Mutating a minibinder against a Succinivibrio anti-sigma factor

The target was an anti-sigma regulatory factor (Ser/Thr protein kinase) from Succinivibrio.

Target sequence: MITVKLPAKIEQLENINEKLRAYMTGELEPLLMKTQLVVEELLANICNYAYDGKSGNAEFSVGVVTFDGEPYIRISFVDGGKPFNPFKEERDPHVKDSVESRPVGGLGIHFVKNMSNHYIYSRLKECNVVDIFIEAKGYSGNK

Starting binder: QRNTEVEGYGSKANFRIPASIVRDIIGDSPIVDKLLEKYANPKGTVSFEEFKKIVEEYEEELERLQ

Predicted structure:
Amino acid sequence: MITVKLPAKIEQLENINEKLRAYMTGELEPLLMKTQLVVEELLANICNYAYDGKSGNAEFSVGVVTFDGEPYIRISFVDGGKPFNPFKEERDPHVKDSVESRPVGGLGIHFVKNMSNHYIYSRLKECNVVDIFIEAKGYSGNK
Amino acid sequence: QRNTEVEGYGSKANFRIPASIVRDIIGDSPIVDKLLEKYANPKGTVSFEEFKKIVEEYEEELERLQ
């Protein structure tokens, strides 16, 4: 697992993407772009909703974990902001607009749900914790 | 006070969470050790409902120790 704590600012996405490119080589490389898109959506949610425009931090983690002998990419974000479960959020009910009003860079939480095999939201100790698991089919741990 | 919530989707009815992931989410402690001993099956996994109970009981125990 790689873990880094950074300001909850969207410009940190480039820092995270650099770490993802360094980590996701070899057998993981085919999953890199999907992982980057999931990370972008999760980070954007924290930046937009966790701190109401105030300063705050996000802790990002990525690695490979095993469920019942199957390998998964695990993506984790922790923030200290207000309670916000991104998996329950559809679009703002007051802004059910056409596709032209979509946020820049966002693919929507439905993309995250469709790309993941499992996801968990937890609210603990004044923190939001989001975990995403994407199956890494064929990953053997070899180069 | 009421800062505890767990919501999530196991994508399948038989989704079970490994104890290692529970420890990563909640944090390592003797409290979590006891809760995992109480709820985990012999393979070291918990259901999502058991995970919710672990979170609730963990927060209650922390509050009691205040």

All structures and outcomes here were predicted computationally, and none was tested in the lab.

The first mutant changed the binder's threonine 4 to valine and isoleucine 21 to methionine. Thr4, in a loop, had grazed target Arg123, while Ile21, in helix 1, had rested against target Phe67, Arg74 and Phe133. Predicted affinity was lower, so the starting design remained the current lead. No reliable binding pose emerged to show which mutation was responsible.

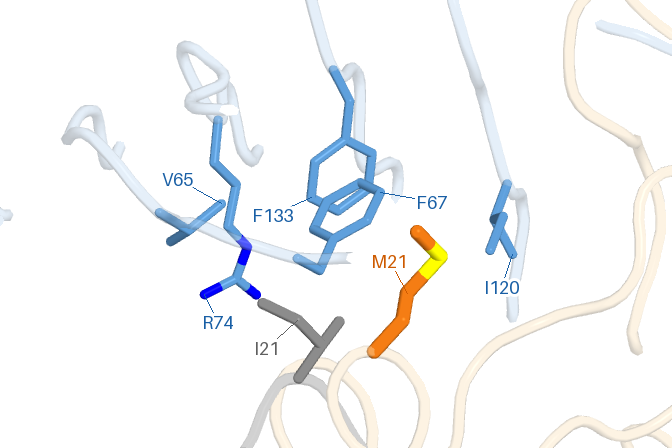
Isoleucine 21 to methionine near target Phe67, Arg74 and Phe133, with the old side chain gray, the new one orange and target residues blue. Here and below, any dashes link polar atoms that lie close in one sampled model; the discussion ignores those that don't recur across predictions.

In helix 3, phenylalanine 51 to tryptophan was paired with tyrosine 58 to phenylalanine. Phe51 had brushed target Ile120 and Ser122, and Tyr58 had leaned on target Lys125. Predicted affinity hardly moved, and neither was kept. Trp51 hydrogen-bonded to Ser122 and Phe58 still met Lys125, but losses elsewhere, including the backbone pairing with target Tyr119, may have offset any gain.

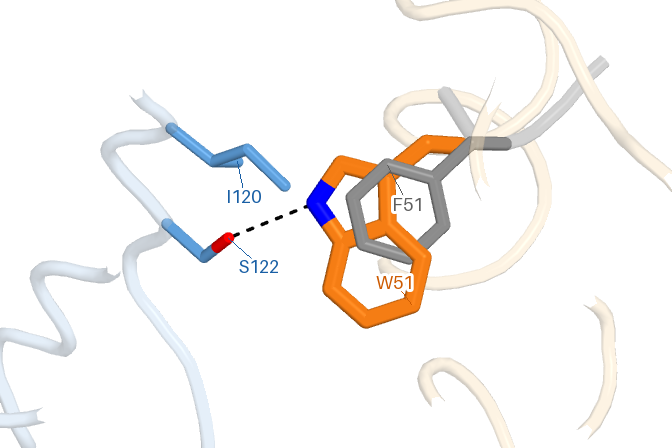
Phenylalanine 51 to tryptophan beside target Ile120 and Ser122.

Glutamate 59 to aspartate shortened a helix 3 residue that had touched target Leu124 and hydrogen-bonded to the Lys125 backbone. This was about as good a predicted binder, and the current lead stayed. Asp59 made no lasting contact, suggesting that those interactions contributed little.

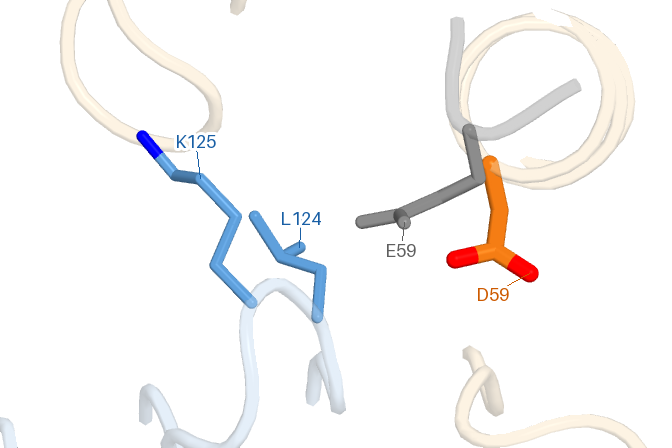
Glutamate 59 to aspartate beside target Leu124 and Lys125.

Isoleucine 25 to leucine altered a helix 1 residue that had sat against target Asp131. The result was a poorer predicted binder that could not be placed reliably. Leucine only moves the side chain's branch point, so shape may matter here.

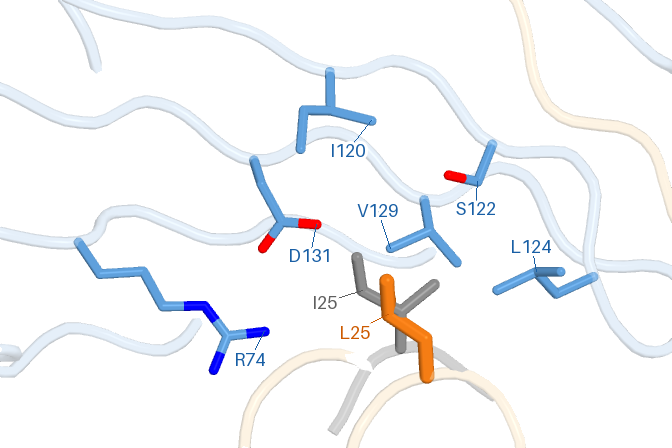
Isoleucine 25 to leucine near target Leu124, Val129 and Asp131.

Strand 1 then received glutamate 7 to aspartate and tyrosine 9 to glutamine. Glu7 had formed a hydrogen bond with target Asn85, a salt bridge with Lys88 and a backbone pairing with Tyr121. Tyr9 had paired with and lain against target Tyr119. Predicted affinity was higher, and this became the current lead.

Both backbone pairings and the Asn85 bond survived. Asp7 gave up the salt bridge and settled against Tyr121, while binder Phe15 and Phe51 gained contact with target Ile120. Smaller side chains may have let the strands fit together better, though neither mutation was tested alone.

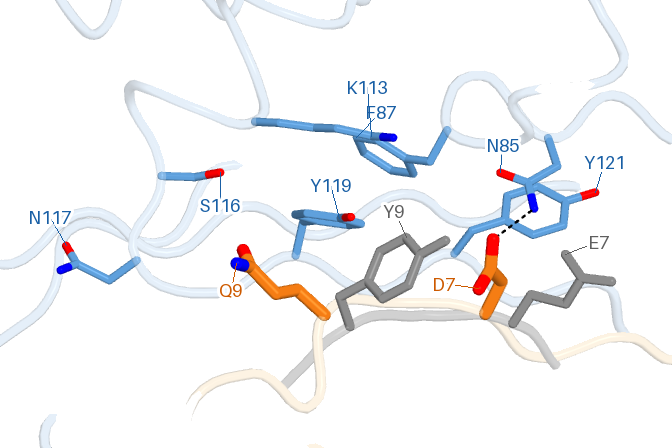
Glutamate 7 to aspartate and tyrosine 9 to glutamine near target Asn85, Tyr119 and Tyr121.

Aspartate 7 to methionine replaced the side chain that had just engaged target Asn85 and Tyr121. It gave a poorer predicted binder. Met7 kept the backbone pairing and reached target Phe87 and Lys88, but that packing apparently could not make up for the lost Asn85 bond.

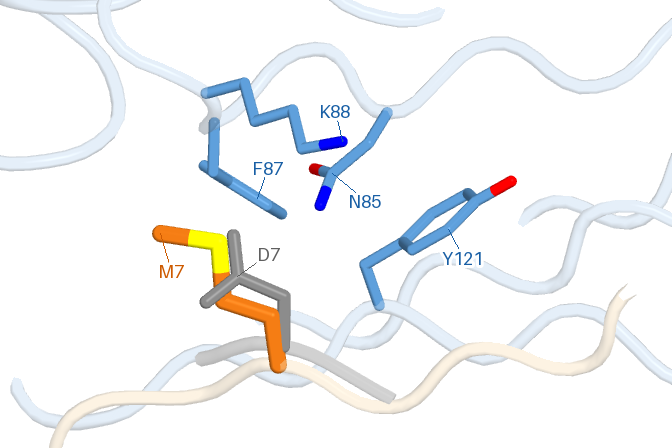
Aspartate 7 to methionine among target Asn85, Phe87, Lys88 and Tyr121.

Phenylalanine 15 to tyrosine came with isoleucine 25 to methionine. From its loop, Phe15 had nestled against target Phe67, His118 and Ile120, while Ile25 had met target Asp131. Predicted affinity was far lower, with no dependable pose. A hydroxyl in a largely nonpolar patch or a reshaped position 25 could each have been costly.

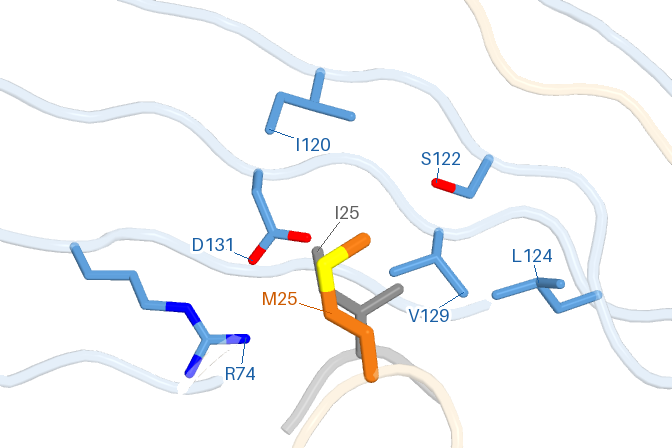
Isoleucine 25 to methionine near target Leu124, Val129 and Asp131.

Aspartate 7 to asparagine removed the charge from the residue bonded to target Asn85 while preserving its size. Predicted affinity came out lower. Asn7 retained its contacts with target Tyr121, but both it and binder Glu5 lost their bonds to Asn85. The carboxylate probably helped organize this polar cluster.

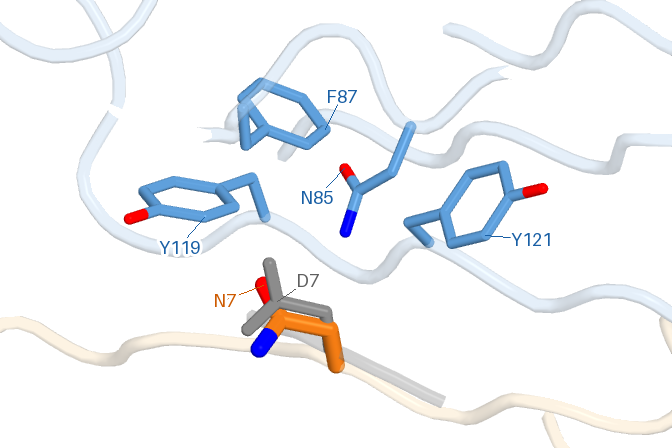
Aspartate 7 to asparagine near target Asn85 and Tyr121.

Another mutant combined glutamine 9 to arginine, phenylalanine 15 to serine and isoleucine 17 to valine. Gln9 had paired with target Tyr119, Phe15 had covered target Phe67, His118 and Ile120, and its loop neighbor Ile17 had also touched Ile120. This was a much poorer predicted binder, and its placement was uncertain. Stripping hydrophobic bulk from the loop was a plausible cause, although the arginine could have contributed.

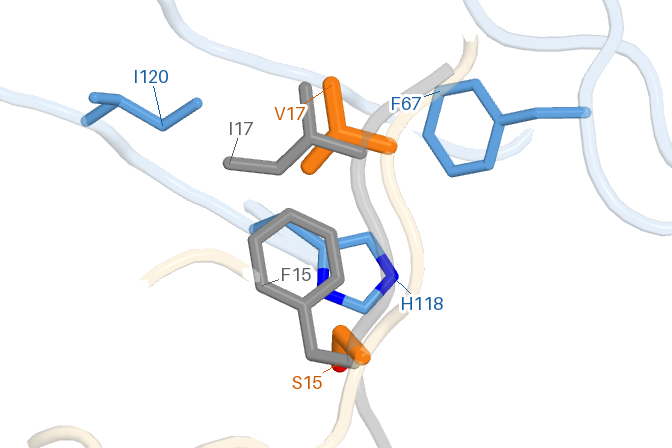
Phenylalanine 15 to serine and isoleucine 17 to valine, overlaid on the earlier design's pose, near target Phe67, His118 and Ile120.

Glutamate 5 to methionine was tried with aspartate 7 to glutamate. Both strand residues had contacted target Asn85 and Tyr121, and Glu5 had paired with the target's Arg123 backbone. The pair lowered predicted affinity. Backbone pairing persisted and Glu7 reached target Asn85 and Lys88, but Met5 made no bond to Asn85. That loss, or the extra length at position 7, may have been the cost.

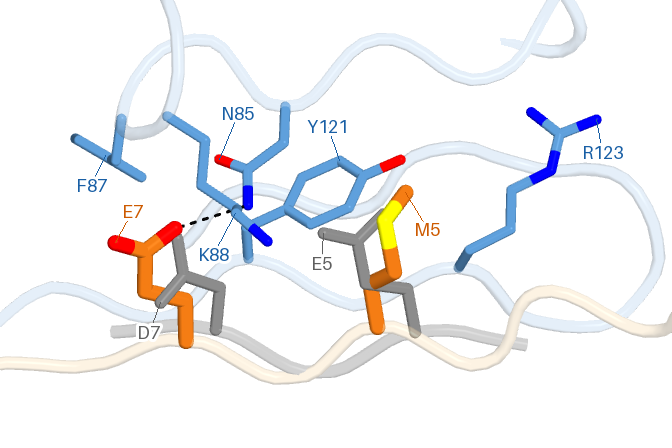
Glutamate 5 to methionine and aspartate 7 to glutamate near target Asn85, Lys88, Tyr121 and Arg123.

Aspartate 7 to glutamate was also combined with glutamine 9 to phenylalanine, at the positions paired with target Tyr121 and Tyr119. Predicted affinity was much lower, and no trustworthy pose was found. The combination resembled the starting glutamate and tyrosine, again hinting that this stretch preferred smaller polar residues.

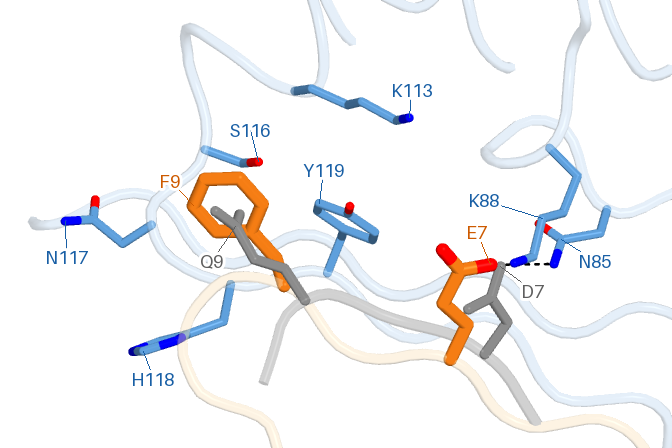
Aspartate 7 to glutamate and glutamine 9 to phenylalanine near target Asn85, Lys88 and Tyr119.

Threonine 4 to valine returned alongside glycine 10 to serine. Thr4 had only skimmed target Arg123, and Gly10, in strand 1, had lacked a steady partner. The mutant was a better predicted binder and became the current lead. Val4 remained peripheral, whereas Ser10 touched and hydrogen-bonded to target His118. That bond was a plausible explanation, but the two mutations were not separated.

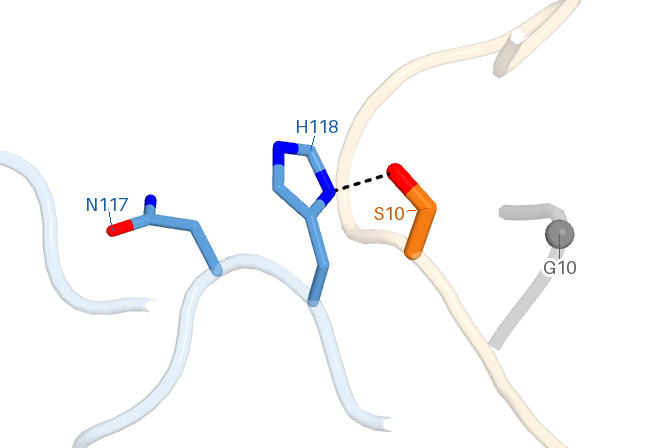
Glycine 10 to serine near target Asn117 and His118, with the old binder overlaid on the new pose.

Serine 11 to lysine changed a loop residue that had bonded to the backbone of target Asn117. Predicted affinity was essentially unchanged, so it was not adopted. Lys11 kept the backbone pairing and reached the backbones of target Asn114 and Ser116. Ordering a long, flexible side chain may have cost what those bonds gained.

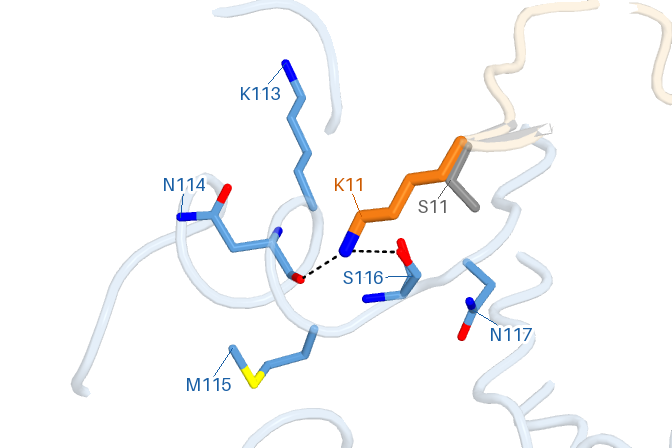
Serine 11 to lysine near target Asn114, Ser116 and Asn117.

Next came glycine 8 to alanine, serine 11 to lysine and isoleucine 21 to glutamine. Gly8, in strand 1, had lightly touched target Tyr119 and Ile120, Ser11 had held target Asn117, and Ile21 had contacted target Val65, Phe67 and Phe133. With higher predicted affinity, all three entered the current lead.

Ala8 pressed against Ile120, Lys11 repeated its backbone bonds, and Gln21 kept Phe67 and Phe133. Binder Asp24 lost its salt bridge to target Arg74. Because the lysine alone had been neutral, the gain probably involved alanine's added methyl group, the glutamine, or the combination.

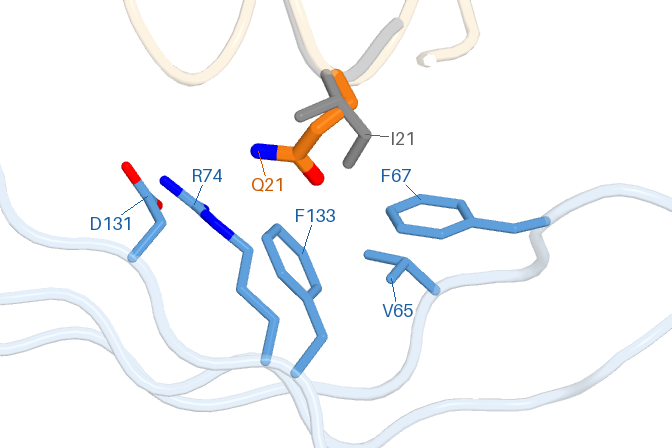
Isoleucine 21 to glutamine near target Val65, Phe67, Arg74 and Phe133.

Aspartate 7 to glutamate was then paired with tyrosine 58 to methionine. Asp7 had engaged target Asn85, Lys88 and Tyr121, and Tyr58 had lain along target Lys125. A far poorer predicted binder resulted. Glu7 kept the hydrogen bonds but no longer touched Lys88, and Met58 met target Leu124 and Lys125. These modest differences did not explain so large a drop.

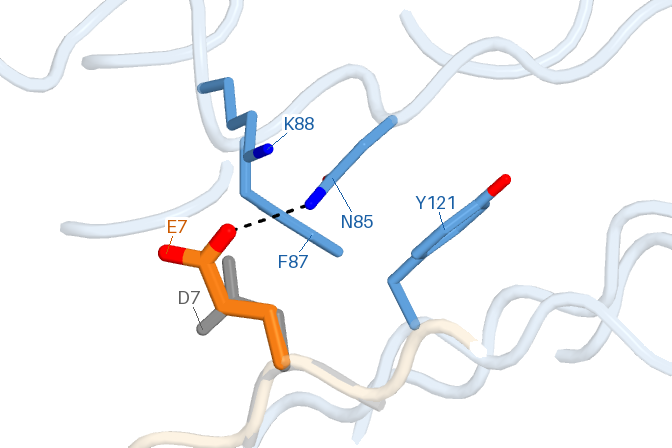
Aspartate 7 to glutamate near target Asn85, Lys88 and Tyr121.

Phenylalanine 51 to tyrosine added a hydroxyl to the helix 3 ring resting on target Ile120. Predicted affinity was higher, and the mutation was kept. Tyr51 preserved that packing and hydrogen-bonded to target Ser122. Tryptophan had also bonded to Ser122 without a net gain, in a different background, so tyrosine's advantage may have been adding the bond without disturbing other contacts.

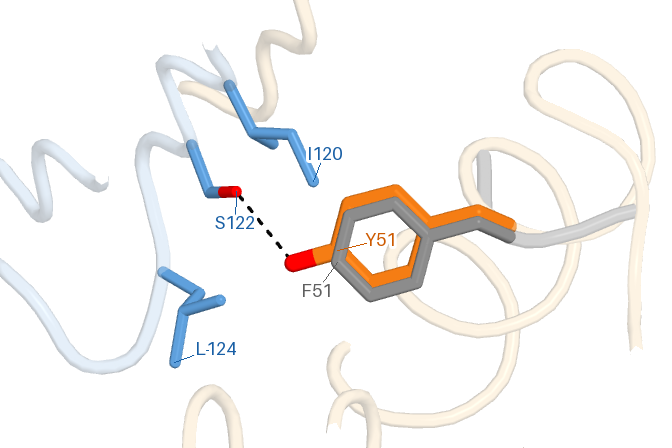
Phenylalanine 51 to tyrosine beside target Ile120, Ser122 and Leu124.

That mutant was the best overall, and a far better predicted binder than the start: QRNVEVDAQSKKANFRIPASQVRDIIGDSPIVDKLLEKYANPKGTVSFEEYKKIVEEYEEELERLQ

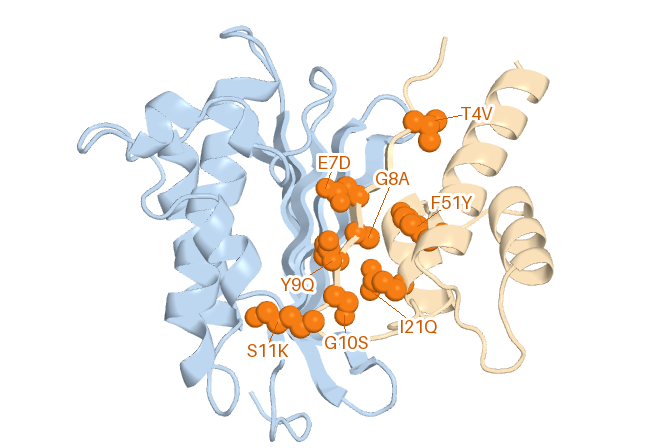
The final complex, with the target pale blue, the binder pale orange and side chains that differ from the start as orange spheres.

Overall, the predictions favored a binder strand whose positions 5, 7, 9 and 11 paired with the target backbone from Arg123 to Asn117. Along it, they favored Glu5 and especially Asp7 facing target Asn85, a small Ala8 on target Ile120, a polar Gln9, and Ser10 bonding to target His118, though only position 7 among these was probed alone. Around target Phe67 and Ile120, the best model kept hydrophobic Phe15 and Ile17, with Tyr51 adding a bond to target Ser122. Position 21 accepted glutamine against the target's aromatic rings, and positions 11 and 59 tolerated the substitutions tried.

The predictions argued against neutralizing or lengthening Asp7 and against replacing Ile25, and both mutants that made position 15 more polar fared badly. Salt bridges from position 7 to target Lys88 and from position 24 to target Arg74 appeared dispensable, since each disappeared in a mutant with higher predicted affinity.